Client: The target is a bacterial helix-turn-helix domain-containing protein: MNKYTVDFKHQAVMHYYRIRSQQLTAEAFRMSRTHLRRWIAAYEHGGLAALEHPQAMADKKTNPFI

The starting antibody Fv, numbered sequentially along each chain, is: VH: QITLKESGPTLVKPTQTLTLTCTFSGFSLSDPVVWVSWIRQPPGKALEWLASIGSEDYKNYNPSLKSRLTVTKDTSKNQVVLTMTNMDPVDTATYYCARLRRLRADYWGQGTLVTVSS VL: DIQMTQSPSSLSTSVGDRVTITCRASQDIDEDLAWYQQKPGKAPKLLIYDADTLQSGVASRFSGSGSGTDFTFTISSLQPEDVATYFCQQTVDLPLTFGQGTKLEIK

Consultant: All structures and binding effects here are predictions from computer-modelled interfaces, not measurements.

Client: The first swap is VH V34I, at a valine whose backbone hydrogen-bonds to target R20. How does this mutant bind compared with the start?

Consultant: It is predicted to bind about the same, so the start remains the template, our best design so far. The isoleucine only grazes R20, and the extra methyl group seems to offer nothing useful.

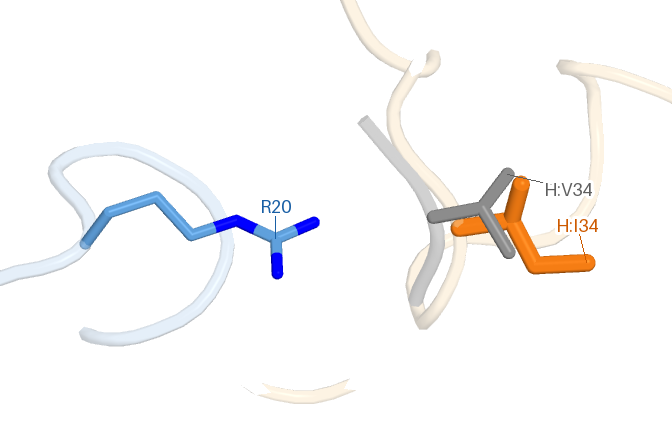
VH V34I beside target R20, with the old side chain gray, the new one orange and the target blue. Here and below, any dashes link polar atoms that lie close in one sampled model; the discussion ignores those that don't recur across predictions.

Client: VL T53 hydrogen-bonds to target K60. Should VL T53W be considered a gain-of-binding mutant?

Consultant: No, the predicted effect is neutral, and the template stays. Tryptophan merely brushes target K60 and K61, while VL D50 and VL D52 lose their polar links to K60. That suggests those links contribute little.

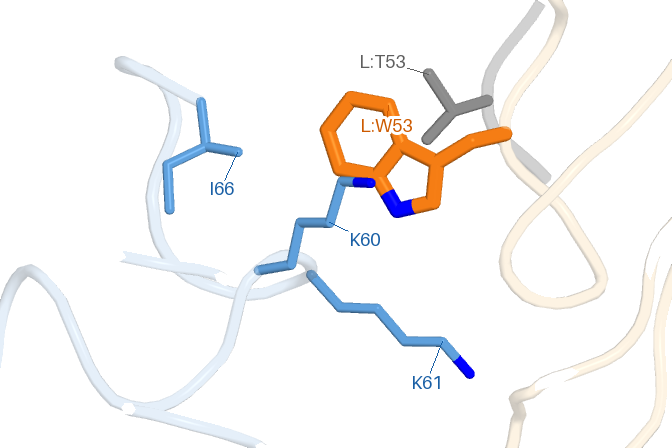
VL T53W with target K60, K61 and I66.

Client: The VH P32 backbone bonds to target R20, while VL D32 hydrogen-bonds to target Q22 and forms salt bridges with R33 and R37. Does VH P32K + VL D32K still hold on as well?

Consultant: No, it is predicted to hold on far less well and is dropped. No reliable pose emerges. A lysine facing the target's arginines would plausibly be repelled, but the effects of these swaps cannot be separated.

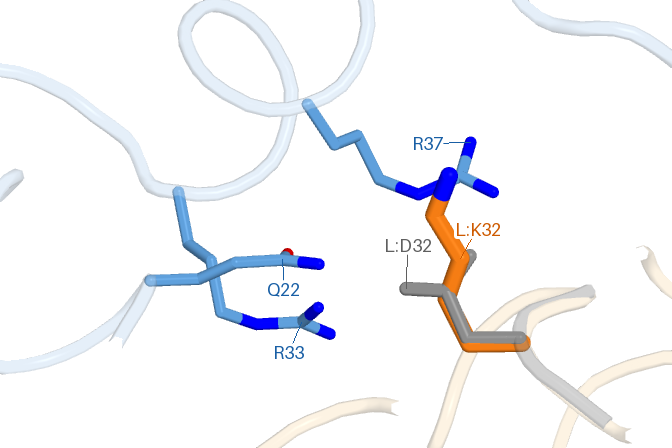
VL D32K laid onto the template's pose, with target Q22, R33 and R37.

Client: VH N60 lies at the fringe of target R18, I19 and R20. VL D50 rests against target K60 and bonds to it through its backbone. Would VH N60I + VL D50Y raise or lower binding?

Consultant: Lower it sharply, the prediction says, so neither is kept. The model cannot place this mutant with confidence, leaving no contacts to explain the loss. Either larger side chain might fit poorly where a small polar one sat.

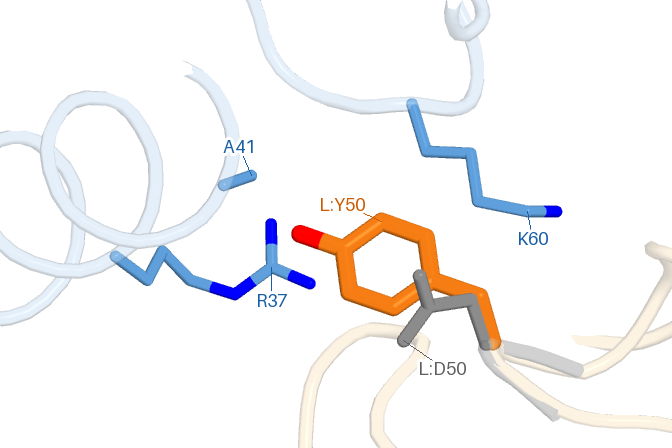
VL D50Y laid onto the template's pose, with target R37, A41 and K60.

Client: VH P32G changes only the CDR-H1 proline whose backbone meets target R20. How does it compare with the template?

Consultant: It is predicted to bind more weakly, so proline stays. The pose is uncertain, but glycine is much more flexible and may loosen a loop that proline holds ready for R20.

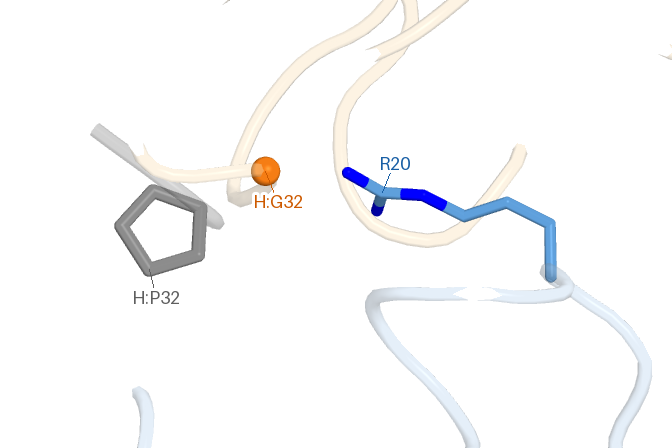
VH P32G with target R20.

Client: VH W35 lies against target R20 and hydrogen-bonds to the backbone of target Y17. Does VH W35Y count as a gain?

Consultant: No, computed binding is about level, and the template is unchanged. Tyrosine keeps the R20 packing without the Y17 bond. Elsewhere, VL D93 gains bonds to the backbone of target Q22 and Q23, and VL T53 lets go of target K60, so the changes may balance.

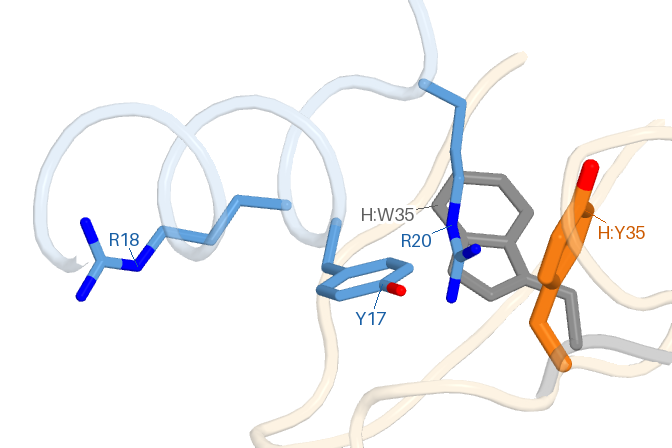
VH W35Y with target Y17, R18 and R20.

Client: VL E31 forms a salt bridge with target R37. Does VL E31N hold on as well as before?

Consultant: Yes, about as well in the prediction, though it is not adopted. Asparagine hydrogen-bonds to R37, so a neutral polar group apparently suffices here. The polar links from CDR-L2 to target K60 disappear, again with no evident cost.

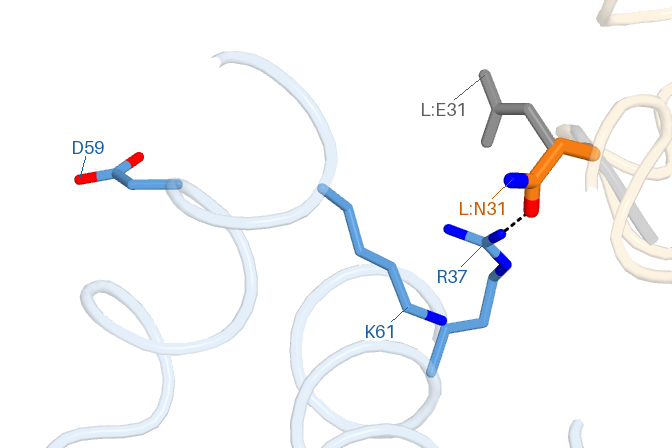
VL E31N with target R37, D59 and K61.

Client: VH P32E + VL V92Y replaces the proline bonded to target R20 and a valine that just skims target Q22 and R33. Would binding rise or fall?

Consultant: Neither is expected, so the template stands. The glutamate contacts target M14 and Y43, hydrogen-bonding to the latter, and the new tyrosine lies against target R33 and bonds to it through its backbone. Losses, including the bond from VL D32 to target Q22, may offset these gains, and one swap could mask the other.

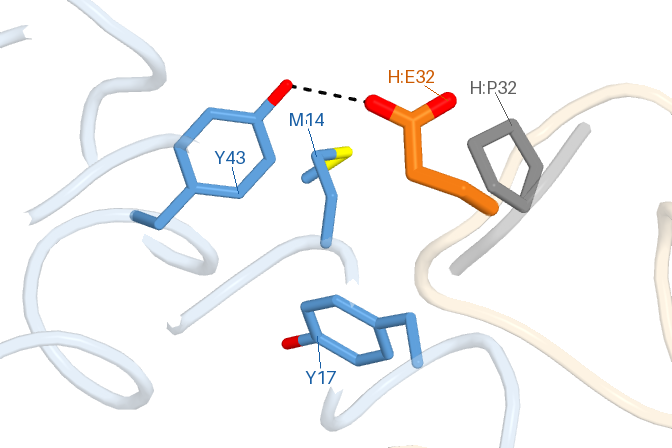
VH P32E with target M14, Y17 and Y43.

Client: VH R102, in CDR-H3, leans on target I40 and E44 and forms a salt bridge with E44. How does VH R102G bind by comparison?

Consultant: More tightly, by prediction, and it becomes the template. The backbones of VH G102 and VH V33 now hydrogen-bond to target R20, and that valine also reaches target E44. Removing the long side chain probably lets the loops settle around R20, outweighing the E44 salt bridges lost here and at VH R101.

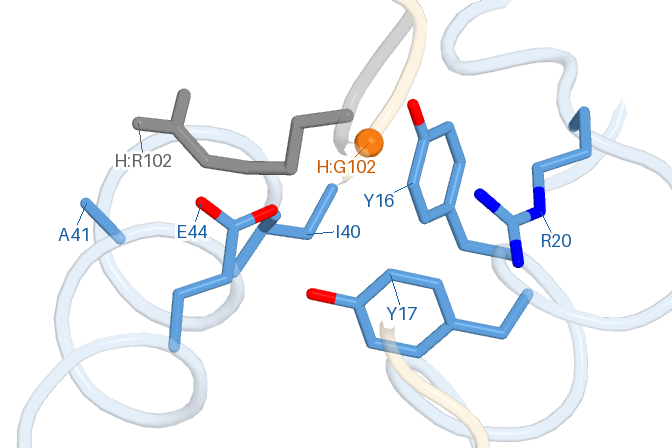
VH R102G with target Y16, Y17, R20, I40, A41 and E44.

Client: VL D32 still engages target Q22, R33 and R37. Is VL D32R a gain-of-binding mutant?

Consultant: No, it suffers a large predicted loss, and aspartate stays. There is no dependable pose, but the likely cause is a positive charge facing R33 and R37. This lone swap suggests that VL D32K could have been enough to explain the earlier paired loss.

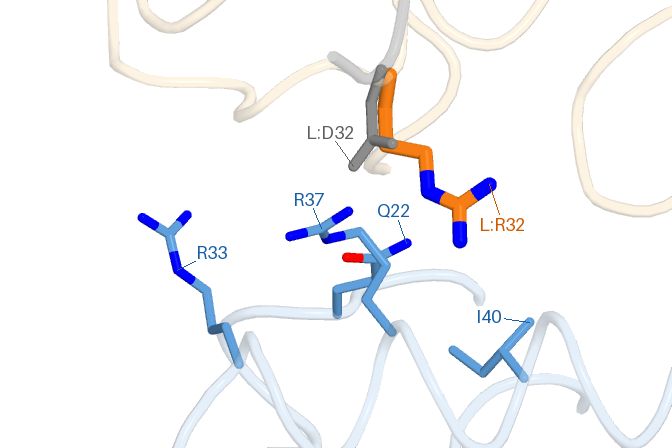
VL D32R with target Q22, R33, R37 and I40.

Client: In this template, VH P32 touches target M14 as well as bonding to R20. Does VH P32Y hold on equally well?

Consultant: No, its modelled grip is weaker, so it is set aside. Tyrosine keeps the same contacts, which therefore don't explain the drop. As with glycine, losing proline's backbone restraint may matter, although the paired mutant carrying glutamate tolerates that.

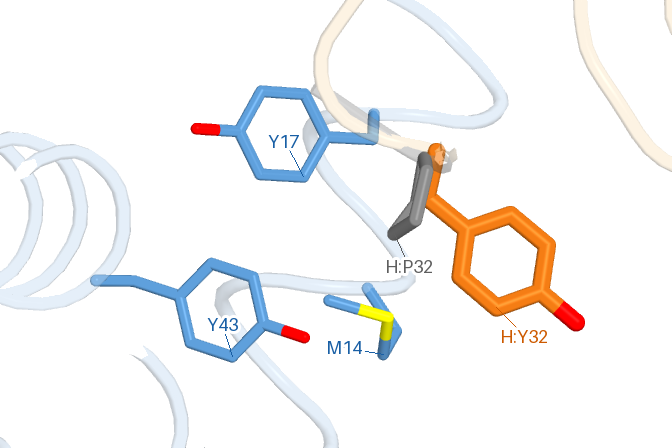
VH P32Y with target M14, Y17 and Y43.

Client: VH V33 nestles against target Y17, Y43 and E44, its backbone bonded to R20. VL D30 forms salt bridges with target R33 and R37. Would VH V33F + VL D30Q raise or lower binding?

Consultant: It is expected to lower it, and the template stays. Phenylalanine keeps the packing, but both it and VH G102 lose their bonds to R20, and VH R104 loses its bridge to E44. Glutamine touches R33 and hydrogen-bonds to target T34, without salt bridges. Crowding near R20, the missing charge, or both could be responsible.

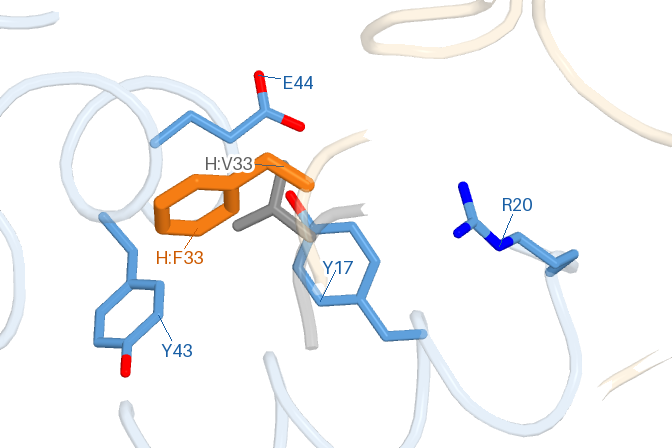
VH V33F with target Y17, R20, Y43 and E44.

Client: VH V34 now hardly reaches target R20, while VL L94 rests against it. How does VH V34L + VL L94A compare with the template?

Consultant: It is predicted to bind far more tightly, and both swaps carry forward. The VH L34 backbone bonds to R20, and VL A94 pairs with R20 backbone to backbone. VH N60 gains a bond to the backbone of target I19, while VL Q27 and VL D93 bond to target Q23. The smaller alanine may let CDR-L3 approach more closely, but neither swap can be credited alone.

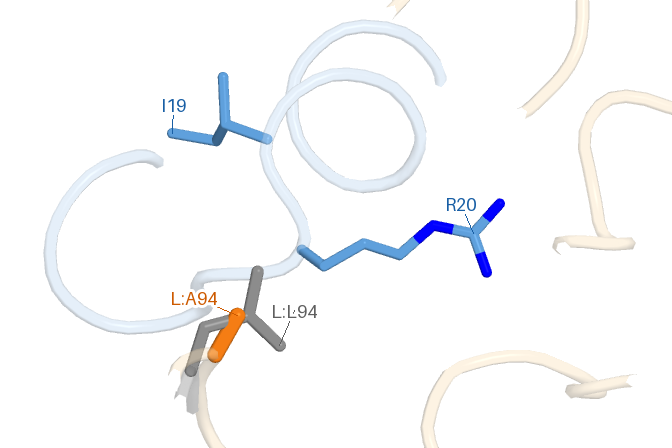
VL L94A with target I19 and R20.

Client: VH W35 still sits against target R20. Should VH W35A be considered a gain?

Consultant: Yes, it gains predicted binding and becomes the template. Alanine makes little contact with R20, but VH L103 now packs against target Y16. Since tyrosine was neutral on an earlier template, the benefit may come from clearing away the ring and giving CDR-H3 room.

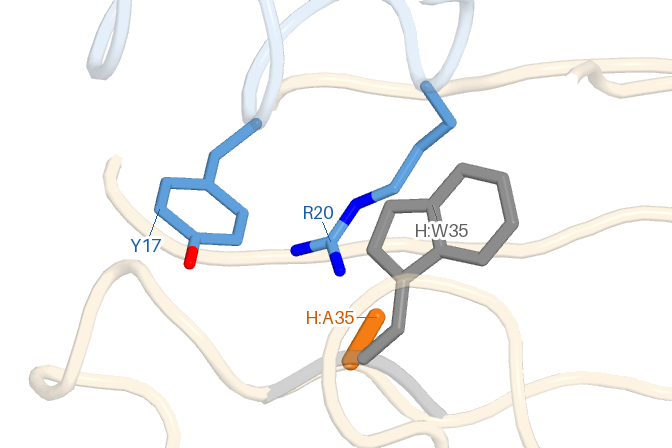
VH W35A with target Y17 and R20.

Client: VH R104 forms a salt bridge with target E44. Does VH R104Y still hold on as well?

Consultant: Yes, about as well in the model, so the template keeps arginine. Tyrosine finds no lasting contact, while VH N60 picks up packing against target R20. The bridge appears dispensable.

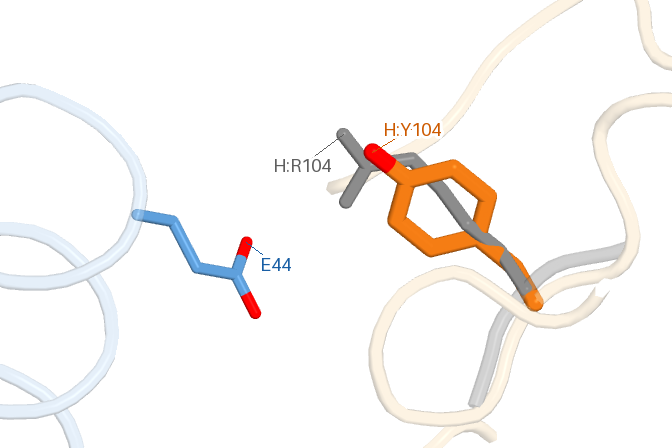
VH R104Y with target E44.

Client: VH L103 packs against target Y16 and R20. Would VH L103Y raise or lower binding?

Consultant: Lower it greatly, according to the prediction, so leucine stays. Tyrosine still touches R20 and bonds to its backbone, but loses Y16. VL A94 no longer packs against R20, and VL Q27 and VL D93 lose hydrogen bonds to target Q23. The larger ring probably disturbs the neighboring fit.

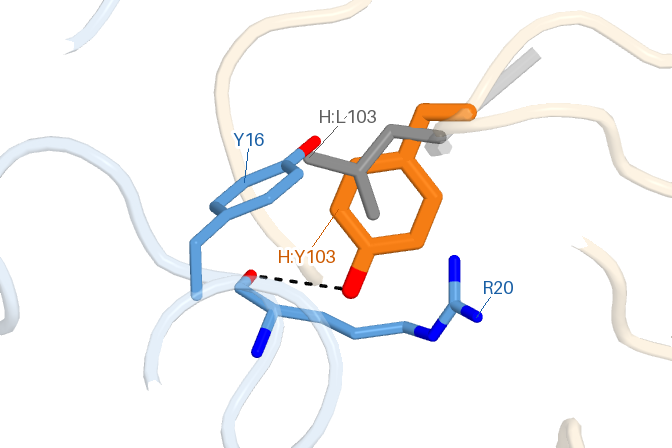
VH L103Y with target Y16 and R20.

Client: Which design comes out best overall?

Consultant: The one carrying VH V34L + VH W35A + VH R102G + VL L94A, with a confidently modelled interface and far better predicted binding than the start: VH: QITLKESGPTLVKPTQTLTLTCTFSGFSLSDPVLAVSWIRQPPGKALEWLASIGSEDYKNYNPSLKSRLTVTKDTSKNQVVLTMTNMDPVDTATYYCARLRGLRADYWGQGTLVTVSS VL: DIQMTQSPSSLSTSVGDRVTITCRASQDIDEDLAWYQQKPGKAPKLLIYDADTLQSGVASRFSGSGSGTDFTFTISSLQPEDVATYFCQQTVDAPLTFGQGTKLEIK

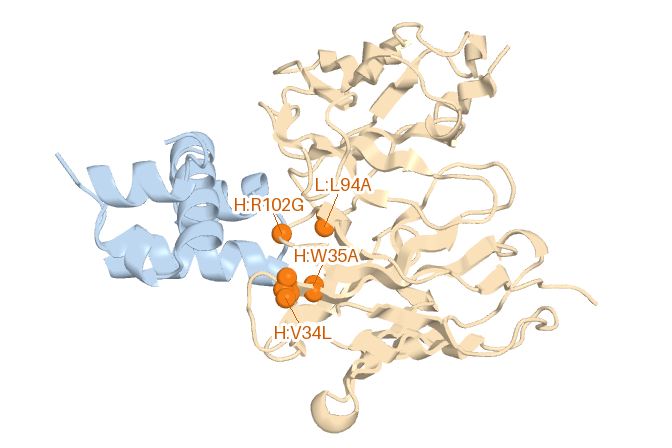
The whole final complex, with the target pale blue, the binder pale orange and the side chains that differ from the start as orange spheres.

Client: What does this target want from a binder?

Consultant: The predictions favor a close fit around the target's loop residue R20, with backbone hydrogen bonds from VH P32, VH V33, VH L34, VH G102 and VL A94. They favor small residues at VH 35 and VH 102, and alanine at VL 94 together with leucine at VH 34. Modest nonpolar side chains suit the nearby helices: VH P32 against target M14 and Y43, VH V33 against target Y17 and Y43, and VH L103 against target Y16.

They also favor an acidic CDR-L1 facing target R33 and R37, most clearly at VL D32 and possibly at VL D30, while VL 31 can be neutral and polar. VL Q27 and VL D93 supply hydrogen bonds around target Q23. Links to target K60 and salt bridges to target E44 appear expendable.

The predictions argue against positive charge at VL 32, glycine or tyrosine at VH 32, and tyrosine at VH 103. VH V33F + VL D30Q and VH N60I + VL D50Y are also disfavored, though only as pairs.